# Fitting a nanobody to the minor curlin subunit

A phenylalanine, flanked by two tyrosines, stands out from a β-sheet of the bacterial minor curlin subunit. Beside this aromatic patch, the target offers a stretch of smaller side chains, with lysines in the surrounding loops. The binder was a 114-residue nanobody (VHH) facing this surface.

Target sequence (possibly one domain of the protein): MGQVGTDNSARVRQEGSKLLSVISQEGGNNRAKVDQAGNYNFAYIEQTGNANDASISQSAYGNSAAIIQKGSGNKANITQYGTQKTAVVVQKQSHMAIRVTQR

Starting nanobody: DVQLQESGGGLVQAGGSLRLSCAASGSISSAILVGWWRQAPGKEREFVARIIRGGSILLADSVKGRFTISIDSAENTLALQMNRLKPEDTAVYYCFALLEGGYWGQGTQVTVSS

The predicted pose of the binder on its target:
């Protein structure tokens, strides 16, 4: 995990094998959470700005998820229950919210 | 919009080799993730191999030791070297790149005969 700035927080929980998460935070008060279960899942969170909130939850296998937030007060949640799903959220403005669920 | 185009597929006998190439209109070396997935008839698309930014490589267990994934920065291509091919490797192989968004190629057919 790479963090630059103040009062950023990141949490990663992994249960399984071949799981990889990358969290990069720059700015302040950004929140990142990754929950991975299963196999071969990849999660990527990049937050640049302030008060952004990102959450990725993956199960099964072969899923790829990315959240890229380059503003302030953005919220994004990706949940992948299926296999080999790919989801990308890019928020380059402020106060945007989105939830993506893939089965 | 980034466009991806696979090449190098074909018919090969078991034990043989093929090299797939994926050309991109965007910078592959700066991508968050680039990789290969495959889909056999009647099956869901499955993970084969990928490279994430920073160079970390992951291969599916079924191809580890036989397949190698690499980036040619000068040619801006992603490659998959497939050795000791088996009939179960028969599938359409797709290139995927995660840049400012996610992009898939149209796929290239690999057929391995016994």
């Amino acid at each position: 995990m790479g963090q630059v700035g103040t009062d950023n927080s990141a949490r990663v929980r992994q249960e399984g094998s071949k799981l990889l998460s990358v969290i990069s935070q720059e700015g302040g008060n950004n929140r990142a959470k990754v929950d991975q279960a299963g196999n071969y899942n990849f999660a990527y969170i990049e937050q640049t700005g302030n008060a952004n909130d990102a959450s990725i939850s993956q199960s099964a296998y072969g899923n790829s998820a990315a959240i890229i937030q380059k503003g302030s007060g953005n919220k994004a949640n990706i949940t992948q229950y299926g296999t080999q799903k790919t989801a990308v959220v890019v928020q380059k403005q402020s106060h945007m919210a989105i939830r993506v669920t893939q089965r | 919009d980034v466009q991806l185009q696979e090449s190098g597929g074909g018919l090969v006998q078991a034990g043989g080799s093929l090299r797939l190439s994926c050309a991109a209109s965007g910078s592959i070396s700066s991508a968050i993730l680039v990789g290969w997935w495959r889909q056999a008839p009647g099956k869901e698309r499955e993970f084969v191999a990928r490279i994430i930014r920073g160079g970390s490589i992951l291969l599916a267990d079924s191809v580890k030791g036989r397949f190698t994934i690499s980036i040619d920065s000068a040619e801006n291509t992603l490659a998959l070297q497939m050795n000791r091919l088996k009939p179960e490797d028969t599938a359409v192989y797709y290139c995927f790149a995660l840049l400012e968004g996610g992009y898939w190629g149209q796929g290239t057919q690999v057929t391995v005969s016994s």

Nothing was measured at the bench: every structure was modelled, and every outcome was a computed judgement of the interface. Residues are numbered sequentially along each chain, without an antibody numbering scheme.

In the starting model, the binder's CDR1 residues I32 and L33 rested on the target's F42, as did I52 from CDR2. In CDR3, F96 lay against the target's T86, and L98 against its A66 and V88. Each mutant was built from the best design so far, the incumbent, and compared with it.

## CDR1 and CDR3 across the sheet

The first mutant combined L33V in CDR1 with G102D in CDR3, and it scored below the starting design. The binder's L33 had leaned on the target's F42, while G102 had only grazed the target's V88. The mutant could not be placed on the target with confidence, so there were no new contacts to read. Either edit could have been responsible, and neither was kept.

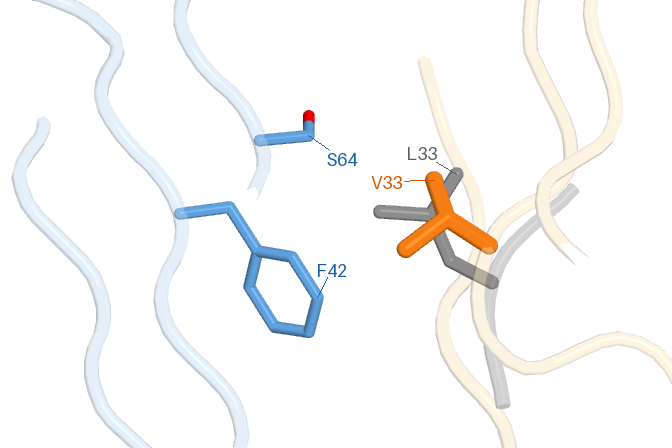
The binder's L33V edit near the target's F42 and S64, with the old side chain in gray, the new one in orange and target residues in blue. These views use one predicted model apiece and draw its polar contacts as dashes; the discussion ignores those that don't recur across predictions.

Pairing L99D with G102E, both in CDR3, brought a large predicted gain. Position 99 stayed on the fringe of the interface, but the new E102 lay along the target's T86, A87 and V88, hydrogen bonding to T86 and to the backbone of V88. Glutamate can do both jobs because its carboxylate sits on a short hydrocarbon stalk. The binder's unedited E100 also formed salt bridges with the target's K70 and K92, while its R45 lost a backbone hydrogen bond to the target's Q84. This comparison could not divide the credit between the edits, and both entered the new incumbent.

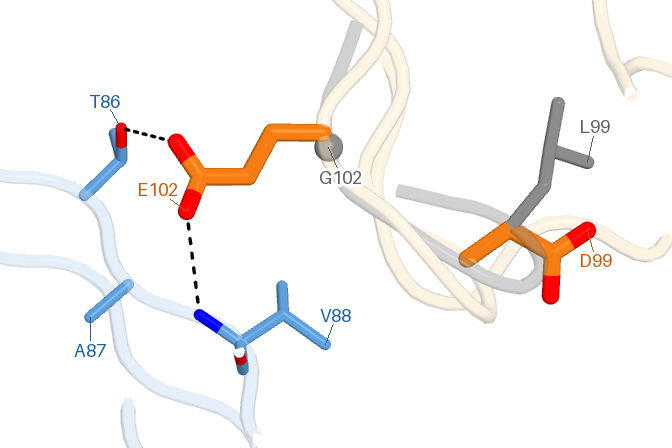
The binder's G102E and L99D edits, shown with the target's T86, A87 and V88.

## CDR3 along the target's strands and lysines

E100D was predicted to be damaging. The binder's glutamate had bridged the target's K70 and K92, whereas aspartate only brushed the target's V88 and V90. The charge was the same, so the likely problem was reach: aspartate is shorter by one methylene group. E100 stayed.

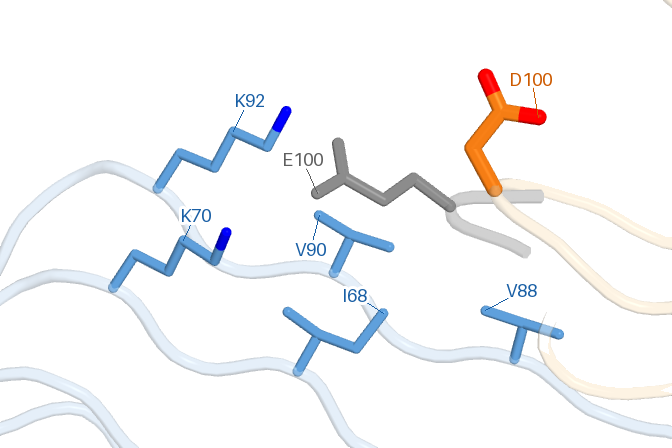
E100D in the binder, with the target's I68, K70, V88, V90 and K92.

F96Y, at the base of CDR3, also scored below the incumbent. Both rings rested on the target's T86, but in the mutant the binder's E102 lost its hydrogen bond to the backbone of the target's V88. The added hydroxyl found no partner on the target and may have disturbed the nearby loop. Phenylalanine was retained.

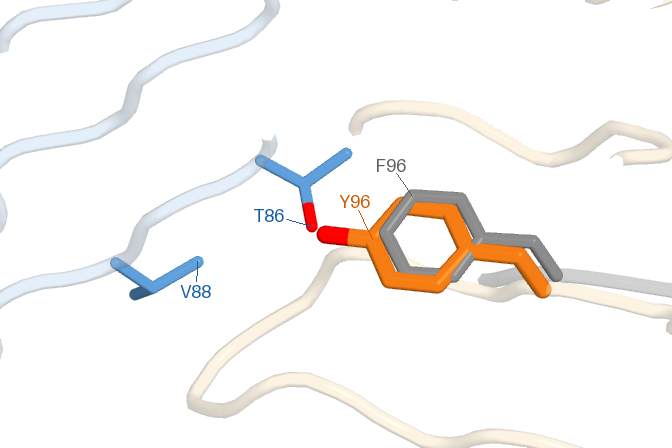
F96Y in the binder, beside the target's T86 and V88.

With E100V, the predicted loss was large. Valine gave up the salt bridges to the target's K70 and K92 and made only glancing contact with its V88 and V90. Lacking both length and charge, it apparently had little to offer here, despite the hydrophobic neighbours. The incumbent stood.

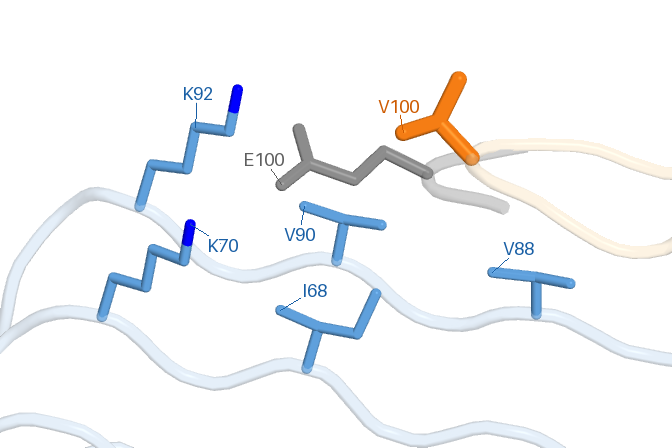
The binder's E100V edit among the target's I68, K70, V88, V90 and K92.

Reverting one earlier edit, E102G, gave a mutant predicted to bind far worse. The hydrogen bonds and the packing along the target's T86, A87 and V88 disappeared, leaving a faint touch on V88. Because D99 was still present, this mutant isolated the binder's E102 as an important part of the earlier gain. The glutamate was kept.

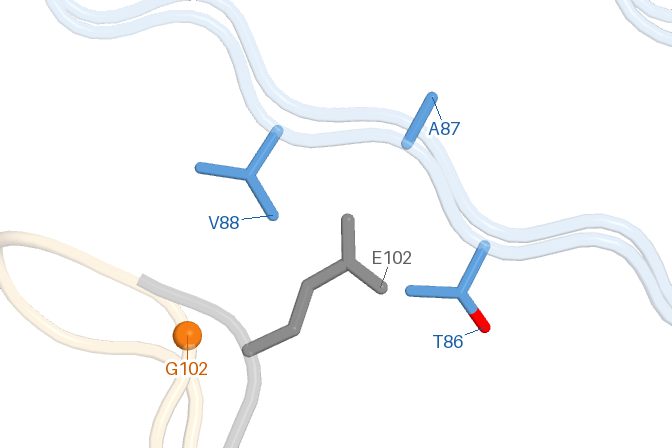
The E102G reversion in the binder, with the target's T86, A87 and V88.

## The aromatic patch and the neighbouring strand

L33D scored far below the incumbent. The binder's leucine had covered part of the target's F42, and with aspartate the model found no reliable binding arrangement. No contacts were available to explain this, although a short side chain would plausibly hold its charge uncomfortably close to the ring. The edit was dropped.

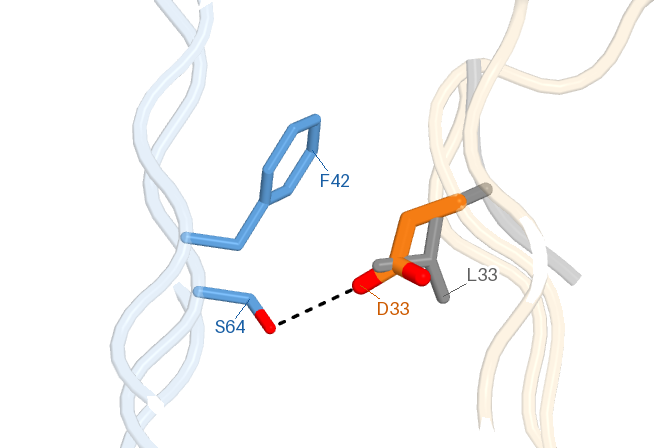
L33D in the binder's CDR1, with the target's F42 and S64.

L33R was predicted to be damaging too. Arginine kept the contact with the target's F42 and added a hydrogen bond to its S64, but other contacts shifted. The binder's L98 reached F42, and its R45 replaced F47 in making a backbone hydrogen bond to the target's Q84. Meanwhile F96 came off the target's T86, and E102 off its A87. The new bond may not have paid for these rearrangements, and leucine remained.

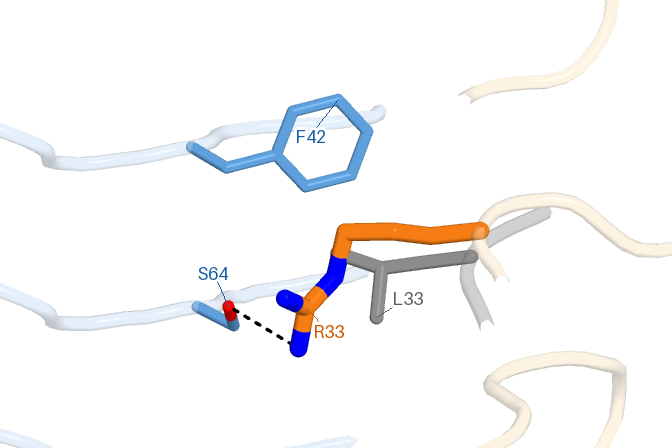
L33R in the binder's CDR1, with the target's F42 and S64.

L98M, in CDR3, was predicted to be advantageous. In the incumbent, the binder's leucine had rested only on the target's V88. Methionine held that contact and extended across the target's S64, A65 and A66. Small side chains leave a shallow surface, and a flexible, unbranched residue probably settled onto it more easily than a forked one. This mutant became the incumbent.

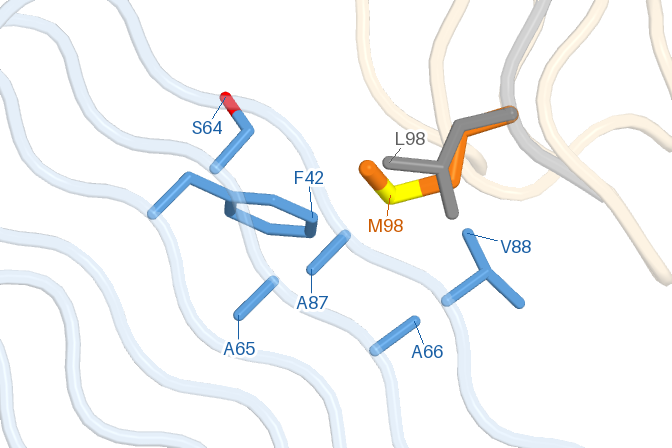
The binder's L98M edit, with the target's F42, S64, A65, A66, A87 and V88.

## CDR loops at the edges of the site

E100R scored below the new incumbent. In place of salt bridges to the target's K70 and K92, it put a positive charge near K92, and the binder's E102 lost its packing against the target's V88. Salt bridges appeared elsewhere, from the binder's R53 to the target's E46 and from the binder's D61 to the target's K18. They apparently did not offset the change from attraction to repulsion, and the edit was discarded.

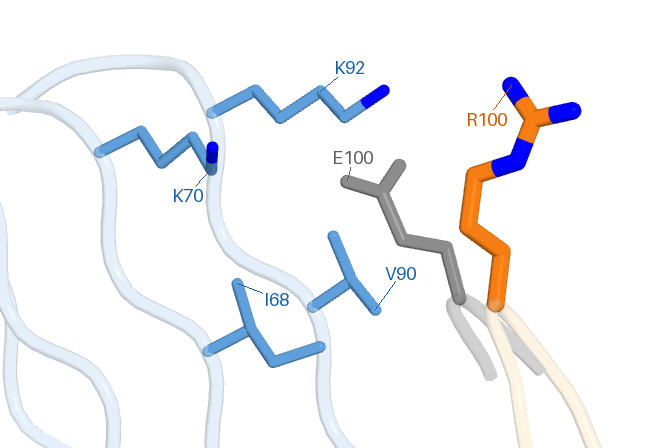
E100R in the binder, facing the target's I68, K70, V90 and K92.

L58V, in CDR2, was predicted to be tolerated, with essentially no change. The binder's leucine had touched the target's K18 and Y40, and the shorter valine kept only Y40. The K18 contact therefore seemed to matter little. With no gain to carry forward, L58 stayed.

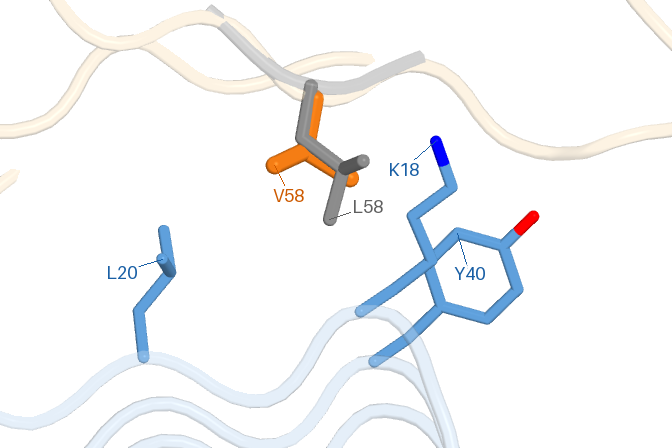
L58V in the binder's CDR2, near the target's K18, L20 and Y40.

Together, L33E in CDR1 and S56Y in CDR2 yielded a predicted gain. The binder's E33 preserved the packing against the target's F42 and hydrogen bonded to its S64. Glutamate may be long enough to keep its charge clear of the ring, unlike aspartate, while being less bulky than arginine. Y56 set a broad ring against the target's L20, which serine had scarcely reached.

In the binder's framework, W37 gained contact with the target's Q84 and T86, and F47 with its G62, while the binder's L58 left K18 and Y40. Neither edit was tested alone, so the credit belonged to the pair, and both were carried forward.

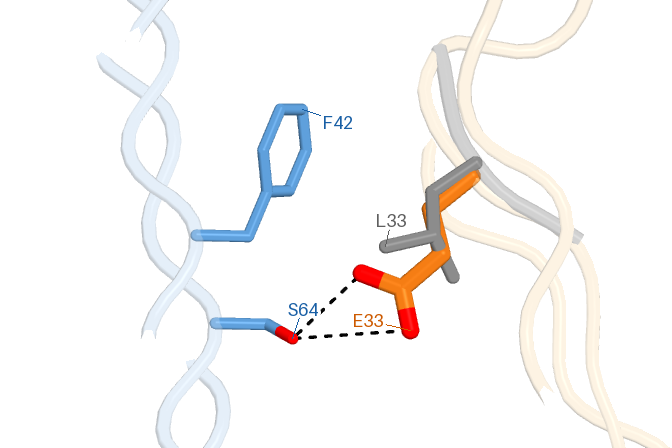
L33E, one edit of the binder's pair, with the target's F42 and S64.

On this new background, E100R was predicted to bind far worse. Arginine again lost both salt bridges and sat near the like charge of the target's K92. The binder's W37 and F47 released the target's T86 and G62, while its R50 gained F42 and its L58 regained K18 and Y40. Charge reversal had now been unfavourable in two settings, and E100 remained.

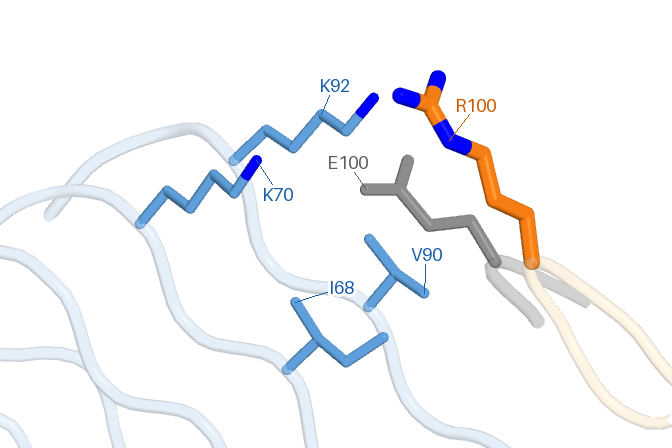
The binder's E100R edit on the E33 and Y56 background, with the target's I68, K70, V90 and K92.

## CDR3 shape and the contacts around it

G101P produced a large predicted loss. Glycine and proline alike only skimmed the target's V88, so the direct contact explained little. Around them, the binder's E100 gained packing against the target's I68 and V90, but E102 lost the target's A87. In the framework, W37 traded the target's T86 for a hydrogen bond to Q84, and F47 left G62. Proline restricts the backbone and may have reshaped the loop between the two glutamates. Glycine was kept.

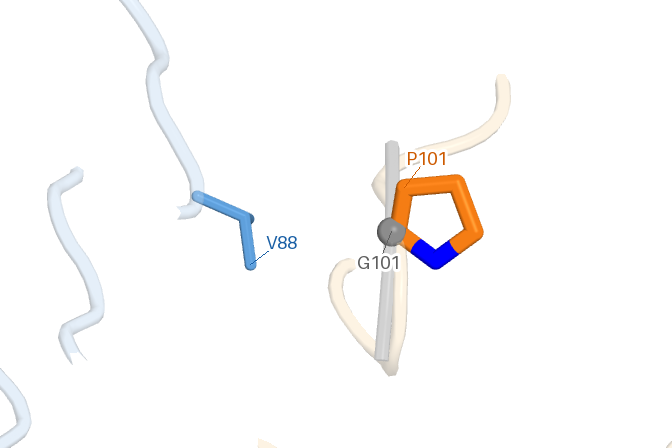
G101P in the binder's CDR3, beside the target's V88.

The combination of E33A and M98I scored far below the incumbent. The binder's A33 still touched the target's F42 but could not hydrogen bond to S64, and the binder's R50 lost its own bond to that serine. I98 made only weak contacts across the surface that methionine had covered, perhaps because isoleucine branches close to the backbone. The blame could not be assigned to either edit, and both were rejected.

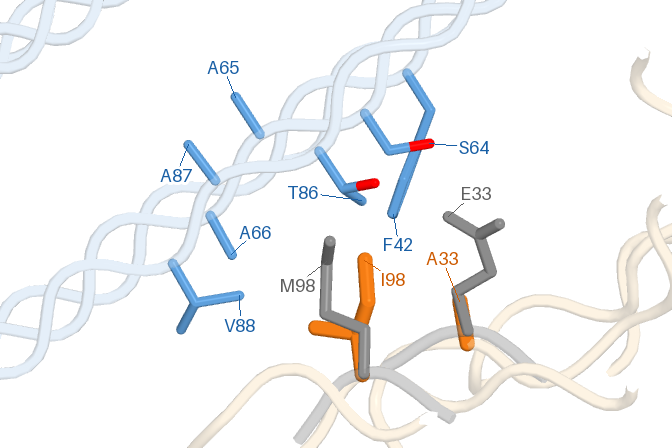
The binder's M98I and E33A edits, with the target's F42, S64, A65, A66, T86, A87 and V88.

R53K, in CDR2, was predicted to bind better. The binder's arginine had hydrogen bonded to the target's Y44, whereas lysine hardly met it. The contacts did not account for the gain, but the mutant took over as incumbent.

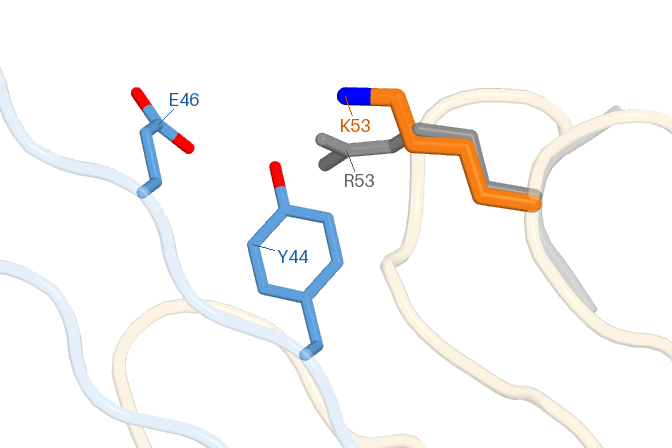
R53K in the binder's CDR2, near the target's Y44 and E46.

E102D scored about level with the incumbent. Aspartate kept the hydrogen bond and packing at the target's T86 but gave up A87 and V88. The binder's M98 also lost the target's A66, while its F47 gained packing against Q84. Set beside the glycine reversion, this suggested that engaging T86 was the main job of position 102. It also cast suspicion on L33V in the first mutant, though the background differed. E102 stayed.

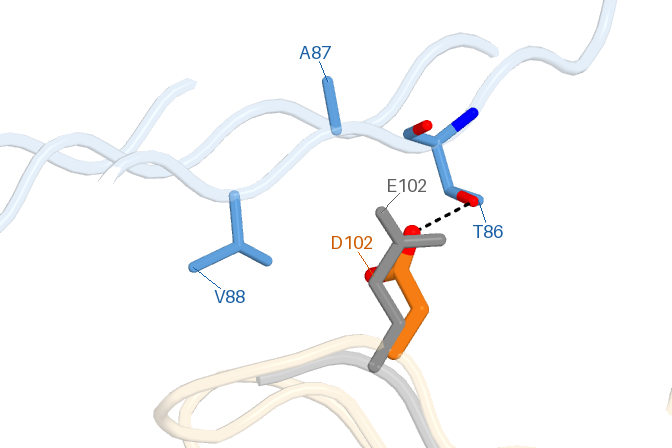
E102D in the binder, with the target's T86, A87 and V88.

G101I was predicted to be severely damaging. Glycine had grazed the target's V88, but the larger isoleucine made no stable contact at all. The binder's E100 gained the target's V90, and E102 exchanged its packing against A87 for a bond to that residue's backbone. The binder's M98 lost the target's A66, and R50 lost a bond to the backbone of N63. As with proline, the loop probably needed a shape that glycine adopts more easily. The edit was not kept.

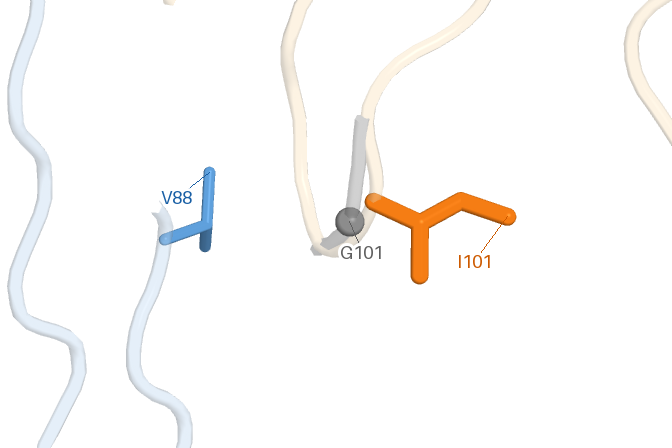
G101I in the binder's CDR3, beside the target's V88.

## What this target wants from a binder

The best design was the incumbent left by R53K, carrying L33E, R53K, S56Y, L98M, L99D and G102E. It scored far above the start, with a confidently modelled interface.

Final nanobody: DVQLQESGGGLVQAGGSLRLSCAASGSISSAIEVGWWRQAPGKEREFVARIIKGGYILLADSVKGRFTISIDSAENTLALQMNRLKPEDTAVYYCFAMDEGEYWGQGTQVTVSS

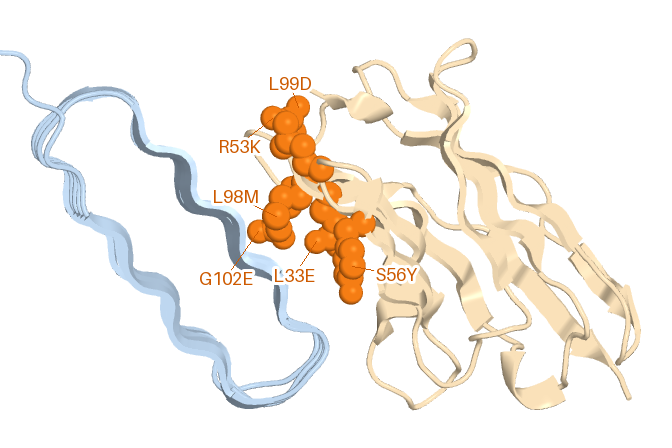
The whole final complex, with the target in pale blue, the binder in pale orange and the side chains that differ from the start as orange spheres.

The predictions favored a CDR3 with four features: flexible methionine at 98 over the target's S64, A66 and V88; glutamate at 100 reaching its K70 and K92; glycine at 101; and either acidic residue at 102 engaging its T86.

At the aromatic patch, the binder's I32 and I52 covered the target's F42. The predictions favored E33, touching F42 and bonding to S64, as a pair with Y56 against the target's L20. Lysine was preferred to arginine at 53 for unclear reasons, and position 58 accepted leucine or valine. The binder's W37, F47, R50 and D61 supplied further contacts but were never edited.

The changes to avoid, according to the predictions, were a shorter, neutral or positive residue at 100, proline or isoleucine at 101, glycine at 102, tyrosine in place of F96, and aspartate or arginine at 33.